The target was Spondin domain-containing protein.

Target sequence: MKLRLMLVASSAILLAGCPFDGDDSPSTSTTPDSPSTPTSASYSVTVKNLTAAQPVSPVAVLAHNDSFALFTTGEAASVPLEVMAEGGDNTDLLAYSSDDNVTLTMGGTGPIPPGGQETFTFTMDPSSAGYLSVAGMLVNTNDAFAGFSAMDISALEAGDKQRVNALIWDAGTEANDELAANIPGPAGGGEGFNATRGSDDQVTVHPGVISSDDGLTTSALLTQHRFLNPGISVTIERTE

Starting minibinder sequence: GVEEARRRAKRLMRELVEAAEQPGVNSRAVLNLWWEIYKIAKGLPKSEKKRIKGLLRALFLARDKREFNRAARRVLRYAR

Folding the sequences together gives this model.
Amino acid sequence: MKLRLMLVASSAILLAGCPFDGDDSPSTSTTPDSPSTPTSASYSVTVKNLTAAQPVSPVAVLAHNDSFALFTTGEAASVPLEVMAEGGDNTDLLAYSSDDNVTLTMGGTGPIPPGGQETFTFTMDPSSAGYLSVAGMLVNTNDAFAGFSAMDISALEAGDKQRVNALIWDAGTEANDELAANIPGPAGGGEGFNATRGSDDQVTVHPGVISSDDGLTTSALLTQHRFLNPGISVTIERTE
Amino acid sequence: GVEEARRRAKRLMRELVEAAEQPGVNSRAVLNLWWEIYKIAKGLPKSEKKRIKGLLRALFLARDKREFNRAARRVLRYAR
């Protein structure tokens, strides 16, 4: 959270003069700003898996205000993000629905296969949430996830679409050793979540996996498990 | 209990092999079965969880029909 420093320059110079105003012109007429009545907007969010061989764990979709961030590049992942990034469990991410800054959360019904997609629909007052965050784990990795944090969707009007080609992130919570014991996906054989953090503890763009075909003989992964950015494509449509 | 989780995991493993053998494999159906087994296996003893995951790994990494059939037989033998 950055501290915003506001410099307020006050000029209180009052001219000692007699303004003449004999003009009875109406002021420029604008409708006075009323307290906004809550309105309802409908959205369709489609998450498509762009990878060749990385199933995406059940996705978490969060709609929130500008005081929430799912993650921040260069900073430590939250425990809910770590749990998802290491094992694909979005339960703690979805529990953010109880955060005052989060309007709603939605969870995927299951993993999204390579080339597959899932669509989420919801209705909300756009004045209460102007931002969207999306995350899901690339399950044939130690702790790679695809998604974005705090995408501004407030400018969407009915019929508008916005597409995000989302990066693949290293959660910074588990070493990228590519060992079968530490990869939860079908190419691995191990545990998902590891409570001990063994990495630089920063969210950064993922450098890609190293396969056994690349010469890392201890790797559980094959060439097909490699990926390039983007990892997922997210299309956000305001339908009403 | 552990015994109930084991029986359920074995049943799902048999279903996964059956689904993966179908012509025109439904990758979402196979992946959903794998995901359920993955969740159940968390409640099993460490050595058994490791065995299940290794068996499924061989199935998913099979490069051709011959490797697939070999991996599938091993899965079904365990899941009896």
């Amino acid at each position: 959270m950055k501290l915003r420093l506001m410099l307020v320059a006050s000029s209180a110079i009052l001219l000692a003069g007699c303004p003449f105003d004999g003009d009875d012109s109406p002021s420029t007429s604008t409708t006075p700003d009323s307290p906004s009545t809550p309105t309802s907007a409908s959205y369709s969010v489609t998450v498509k898996n762009l990878t060749a061989a990385q199933p995406v764990s059940p996705v978490a979709v969060l709609a929130h205000n500008d005081s929430f961030a799912l993650f921040t590049t260069g900073e430590a992942a939250s425990v809910p993000l770590e749990v998802m990034a290491e094992g694909g469990d979005n339960t703690d991410l979805l529990a953010y629905s109880s955060d005052d800054n989060v309007t709603l959360t939605m969870g995927g019904t299951g993993p999204i296969p390579p080339g597959g997609q899932e669509t989420f629909t919801f209705t909300m007052d756009p004045s209460s949430a102007g931002y969207l965050s999306v995350a899901g784990m690339l399950v044939n990795t130690n702790d790679a996830f695809a998604g974005f944090s705090a995408m501004d969707i407030s400018a969407l009007e009915a019929g508008d679409k916005q597409r995000v080609n989302a990066l693949i992130w290293d959660a910074g919570t588990e070493a990228n050793d590519e060992l079968a014991a530490n990869i939860p996906g079908p190419a691995g054989g191990g545990e998902g979540f590891n409570a001990t953090r063994g990495s630089d503890d920063q969210v950064t763009v993922h450098p890609g996996v190293i396969s056994s075909d690349d010469g890392l003989t201890t790797s559980a992964l094959l060439t097909q498990h490699r990926f390039l950015n983007p990892g997922i494509s997210v299309t956000i449509e305001r339908t009403e | 209990g552990v015994e109930e989780a084991r029986r359920r995991a074995k049943r799902l493993m048999r279903e996964l092999v059956e689904a993966a053998e179908q012509p025109g494999v439904n990758s979402r159906a196979v992946l959903n079965l794998w995901w359920e087994i993955y969740k159940i296996a968390k409640g099993l003893p460490k050595s058994e969880k490791k065995r299940i995951k290794g068996l499924l790994r061989a199935l998913f990494l099979a490069r051709d029909k011959r490797e697939f059939n070999r991996a599938a037989r091993r899965v079904l033998r365990y899941a009896r």

Every structure described here, and every gain, loss or lack of change in binding, was a computational estimate rather than a measurement.

The first mutant introduced W34→K/K53→L/F60→M into the starting binder, which served as the baseline. W34, on binder helix 2, had rested against target P184, G185 and P186. On helix 3, K53 had touched target G189 and G190, and F60 target P186. Together the substitutions made predicted binding much weaker. No reliable bound structure emerged, and although the loss of two aromatic rings was a plausible cause, no single substitution could be blamed.

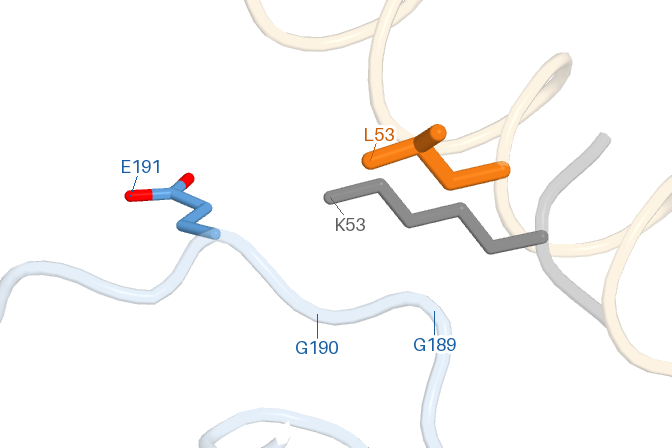
K53→L beside target G189, G190 and E191, with the old side chain in gray, the new one in orange and target residues in blue. Here and below, any dashes link polar atoms that lie close in one sampled model; the text follows the consensus of the predictions, so the two can differ.

W34→L changed only the tryptophan covering target P184 to P186. Against the baseline, it was predicted to lose heavily on binding. The binder could not be placed with confidence, suggesting that hydrophobicity alone was insufficient. Proline rings and exposed glycine backbone often stack well against a flat aromatic face, which leucine lacks.

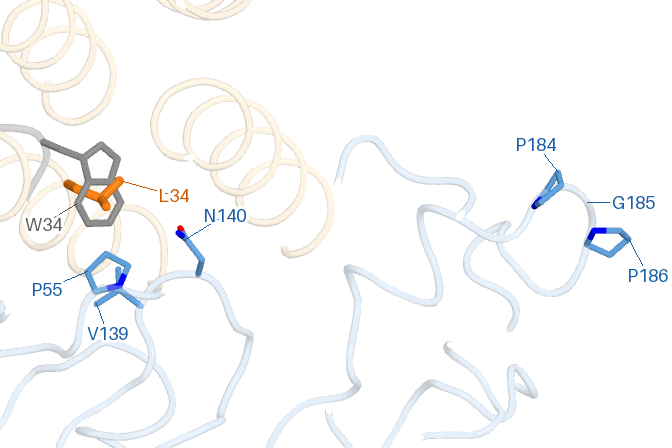
W34→L with target P55, V139, N140 and P184 to P186.

F60→I put a branched aliphatic side chain in place of the ring that lay against target P186. For binding to the target, it was computed to be detrimental. I60 still reached P186, and binder K53 gained a hydrogen bond to the backbone of target P184, so the contacts did not readily explain the decline. Isoleucine may have matched the proline surface less closely.

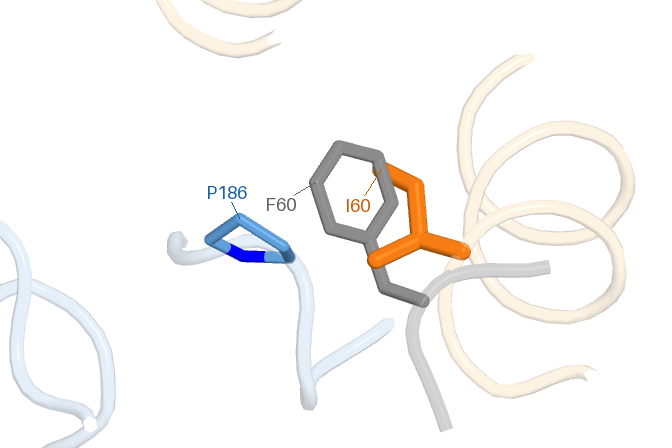
F60→I next to target P186.

W34→Y offered target P184, G185 and P186 a phenol ring instead of an indole. Following this substitution, the modelled complex was about equally stable, and the baseline was kept. Y34 lay against target G185 and P186 and hydrogen-bonded to the backbone of P184 and G185. Binder W35 gained contact with target V139 and binder K53 bonded to the target P184 backbone, while binder L61 lost contact with target A187. The new hydrogen bonds may have compensated for the smaller ring.

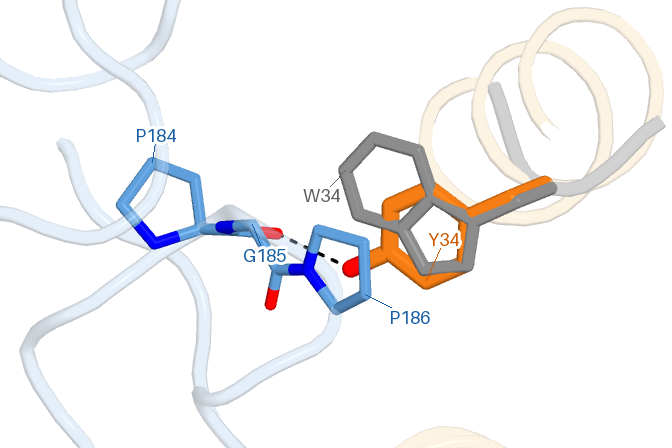
W34→Y beside target P184, G185 and P186.

W34→S replaced the same indole over target P184 to P186 with a small polar group. It made binding far weaker in the prediction, with no dependable arrangement of the two proteins. A hydroxyl apparently could not serve here without the ring and reach of tyrosine.

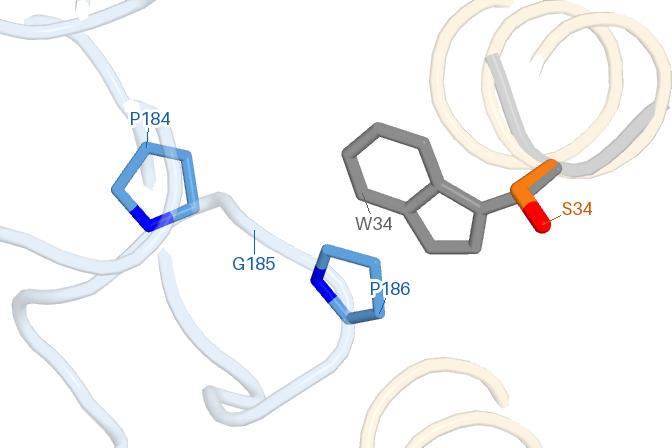
W34→S overlaid on the baseline pose, with target P184, G185 and P186.

R57→N shortened a helix 3 residue that had lain along target A187 and G188 and hydrogen-bonded to the backbone of target A187 and A220. Compared with the baseline, the mutant was expected to lose by a wide margin. Its position on the target was uncertain. Asparagine can donate hydrogen bonds, but was probably too short to bridge the two loop segments.

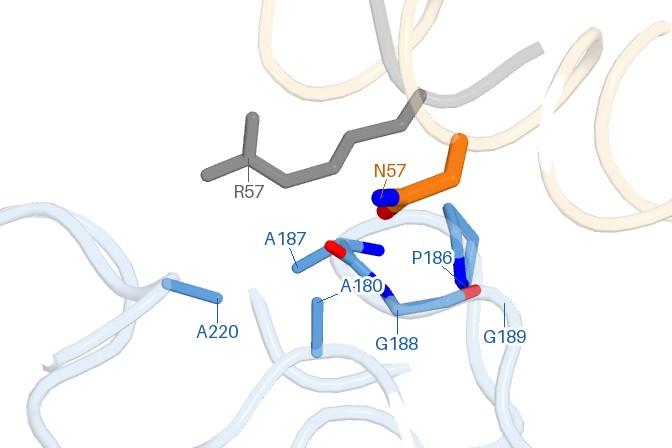
R57→N among target P186 to G189 and A220.

R28→D/N32→T/R57→K altered that bridging arginine and two helix 2 positions. R28 had contacted target P113 and bonded to the backbone of target Q117, whereas N32 had only grazed target G110 and P111. The combination was predicted to be detrimental to binding. D28 stayed against P113, T32 brushed P111 and K57 touched target A187, but the hydrogen bonds of both arginines disappeared, as did the packing of binder K53 against target G190. The missing bonds probably mattered, though their separate costs were unknown.

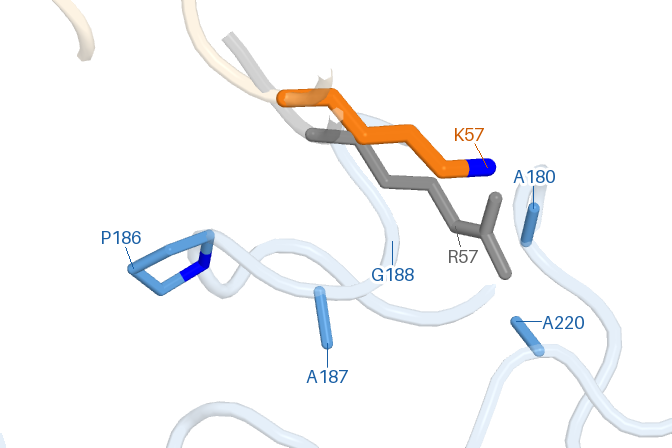
R57→K near target P186, A187, G188 and A220.

N32→S/K49→R/R57→T changed the light contact with target G110 and P111, the salt bridge to target E191 and the link to target A187 and A220, respectively. Afterwards the computed complex was much less stable and had no well-defined geometry. Since position 49 kept its positive charge and position 32 was peripheral, the short threonine at 57 was the likeliest cause, although it was not tested alone.

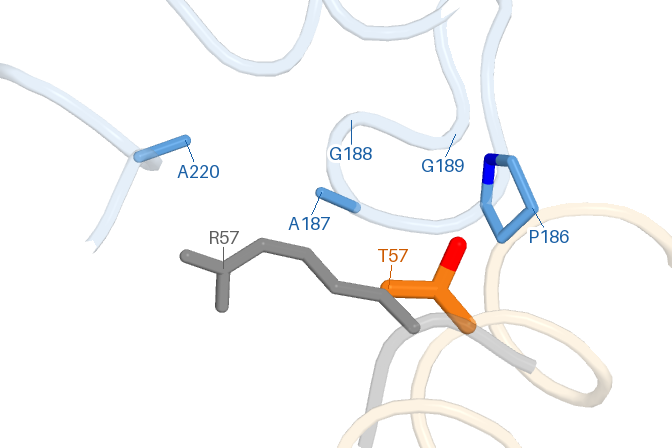
R57→T with target P186 to G189 and A220.

R28→K/K49→F/R57→Y replaced three basic residues that had bonded, in turn, to target Q117, to E191, and to A187 and A220. The set made predicted binding much weaker, and no trustworthy contacts could be assigned. Phenylalanine could not form a salt bridge, and tyrosine lacked the multiple donors of arginine, so several losses may have added up.

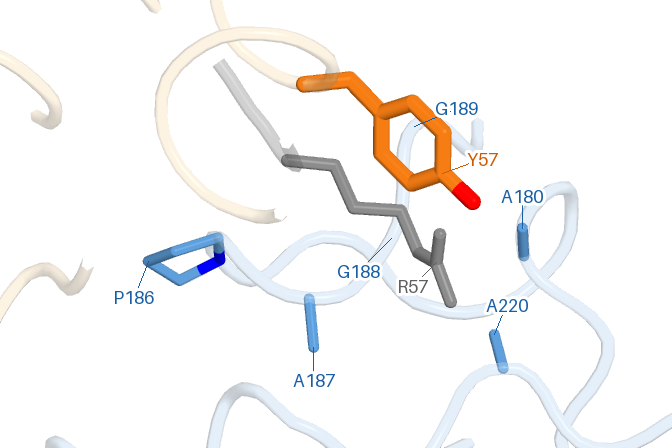
R57→Y near target A180, P186 to G189 and A220.

In L31→D/W35→L/F60→K, three hydrophobic residues changed. L31 had nestled among target P55, P111 and P113, W35 had covered target S57, P58, G88 and P111, and F60 had met target P186. Against the baseline, the mutant was predicted to lose badly, and no convincing complex was found. Placing charges against prolines while shrinking a broad ring probably cost both solvation energy and packing.

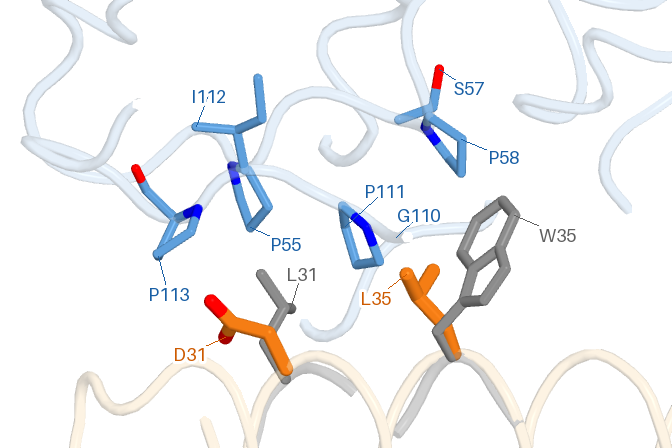
W35→L and L31→D overlaid on the baseline pose, with target P55, S57, P58 and G110 to P113.

R57→Y was then made alone, removing the arginine that bonded to the backbone of target A187 and A220. For modelled binding, it was strongly detrimental and left the binder's placement unresolved. This substitution was thus sufficient for a large loss without changes at 28 or 49. Bulk apparently could not replace a flexible, positively charged donor.

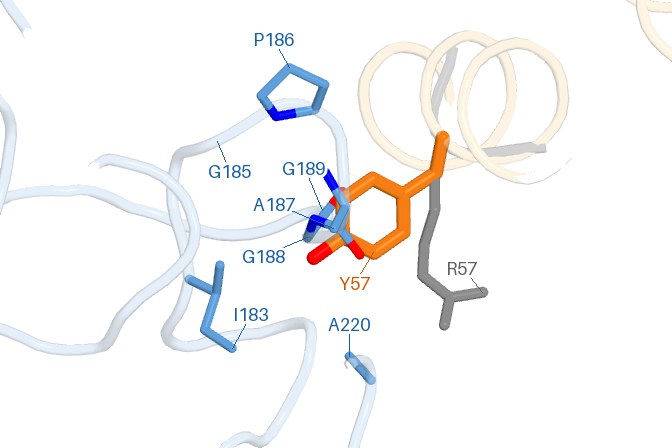
R57→Y overlaid on the baseline pose, with target G185 to G189 and A220.

R28→K/L31→R/Y38→R altered the contacts of R28 with target P113 and Q117 and of L31 with the target's proline cluster. It also removed Y38, which had leaned on target P184 and bonded to the backbone of target G87. Following these substitutions, the predicted complex was far less stable. No reliable structure was available to apportion the loss, but long charged side chains probably suited the proline surfaces poorly.

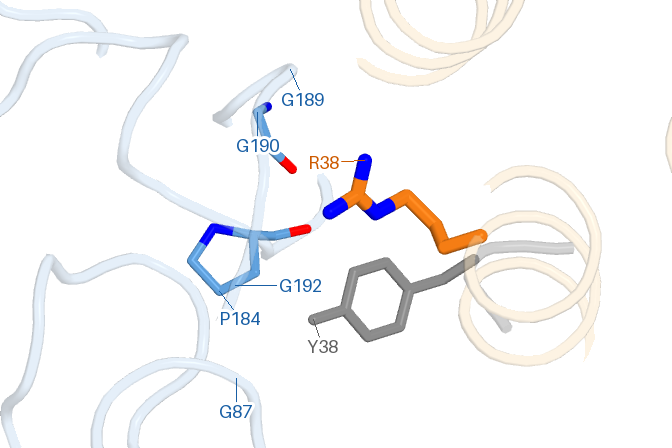
Y38→R overlaid on the baseline pose, with target G87, P184, G189, G190 and G192.

R28→L/K49→Y/R57→W put uncharged side chains where basic ones had bonded to target Q117, E191, A187 and A220. This made computed binding far weaker, without a credible bound arrangement. The result was consistent with a need for arginine at 57, though the other two substitutions could also have contributed.

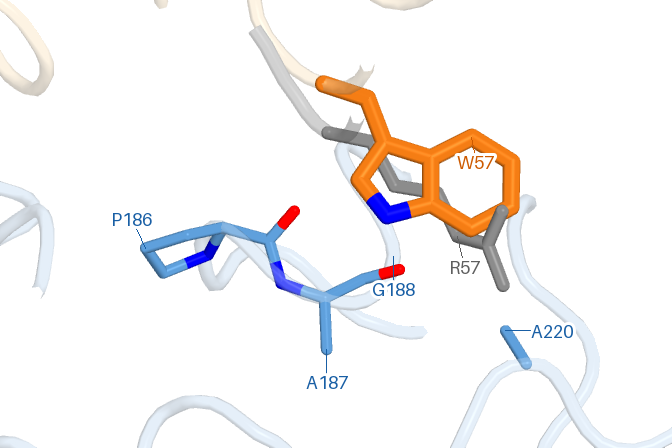
R57→W beside target P186, A187, G188 and A220.

L56→R changed a helix 3 residue that had made no consistent contact with the target. Relative to the baseline, it was expected to lose heavily on binding, and the mutant could not be positioned reliably. No lost contact of L56 explained this. The leucine may have supported the binder's own helical packing, or arginine may have crowded the interface.

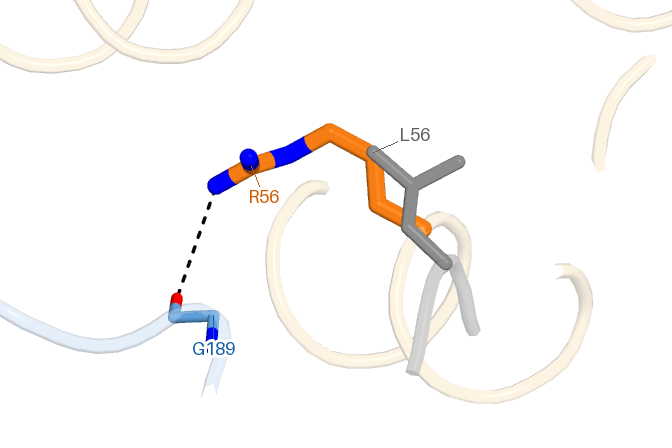
L56→R with target G189.

K53→M removed the charge from a residue that had lain along target G189 and G190 and hydrogen-bonded to the G190 backbone. For binding to the target, it was predicted to be highly beneficial, and the mutant became the baseline. M53 kept only the contact with G189, so added contacts did not explain the gain. Methionine, similarly long and unbranched, may have covered the glycine without the cost of stripping water from a charged amine.

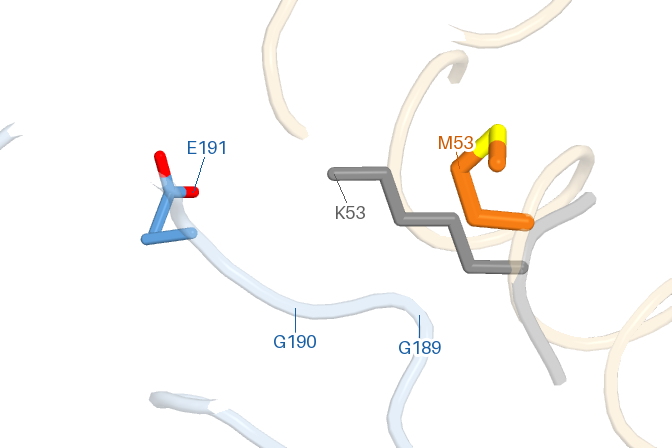
K53→M beside target G189, G190 and E191.

R28→Y/N32→G/A41→S was built on the M53 baseline. R28 had touched target P113 and bonded to target Q117, N32 had skimmed target G110 and P111, and A41 had lacked a steady target partner. With these substitutions the modelled complex was more stable, and all three joined the baseline. Y28 retained the P113 contact and Q117 backbone bond and also reached target G116, while binder S27 settled against P113. G32 only brushed P111, and S41 still had no steady contact. Broader packing around P113 was a plausible reason, but no mutant isolated the tyrosine's share.

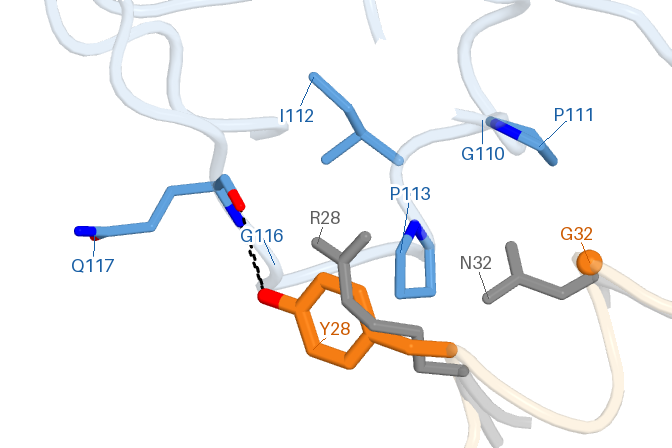
R28→Y and N32→G with target G110 to P113, G116 and Q117.

On this baseline, W34→F replaced the indole over target P184, G185 and P186 with a plain phenyl ring. It was predicted to lose on binding and was not kept. F34 held G185 and P186 but no longer reached P184, although binder W35 gained target V139. Phenylalanine probably fell short because it had neither the breadth of tryptophan nor the hydroxyl of tyrosine.

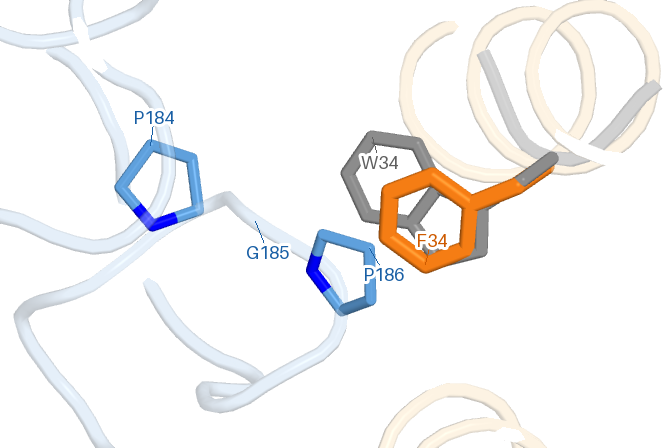
W34→F beside target P184, G185 and P186.

L31→S shortened the side chain seated among target P55, P111 and P113. It was detrimental to computed binding, so leucine stayed. S31 lost P55 and made only glancing contact with the other two prolines, probably leaving this nonpolar patch underfilled.

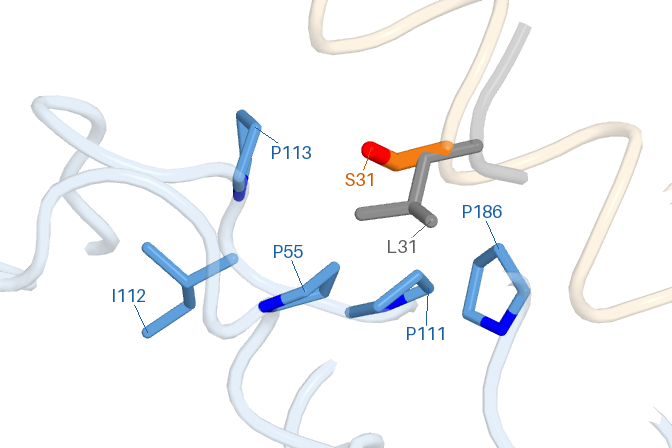
L31→S among target P55, P111, I112, P113 and P186.

The best design overall carried R28→Y/N32→G/A41→S/K53→M. It was predicted to bind far better than the starting binder, with a confidently modelled interface.

Final sequence: GVEEARRRAKRLMRELVEAAEQPGVNSYAVLGLWWEIYKISKGLPKSEKKRIMGLLRALFLARDKREFNRAARRVLRYAR

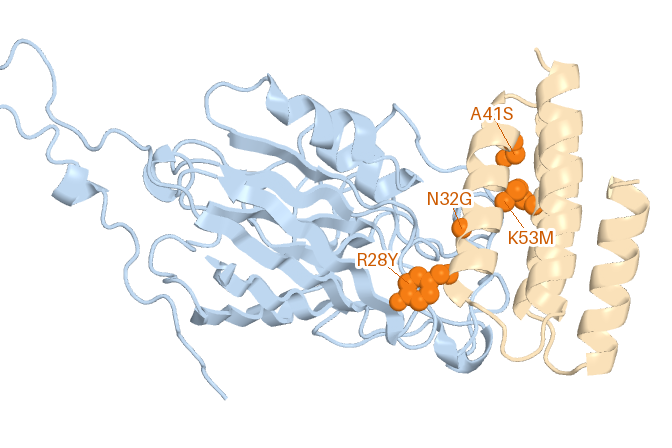
The whole final complex, with the target in pale blue, the binder in pale orange and the side chains that differ from the start as orange spheres.

The predictions favored a binder that covered the target's proline- and glycine-rich loops with aromatic and nonpolar side chains while hydrogen-bonding to their exposed backbone. On binder helix 2, this meant leucine at 31 for the proline cluster and tryptophan or tyrosine at 34 for target P184 to P186. Tyrosine at 28 was favored in company with G32 and S41. Binder W35 and Y38 also carried the interface, but were changed only alongside other residues, as was K49, the salt-bridge partner of target E191.

On binder helix 3, the predictions favored methionine at 53 against target G189, arginine at 57 to link the backbone of target A187 and A220, and phenylalanine at 60 against target P186, with binder L61 resting on A187. They argued against nonaromatic residues or phenylalanine at 34, a small polar residue at 31, isoleucine at 60 and giving up arginine at 57. They also disfavored arginine at 56, even though the leucine there made no steady contact with the target.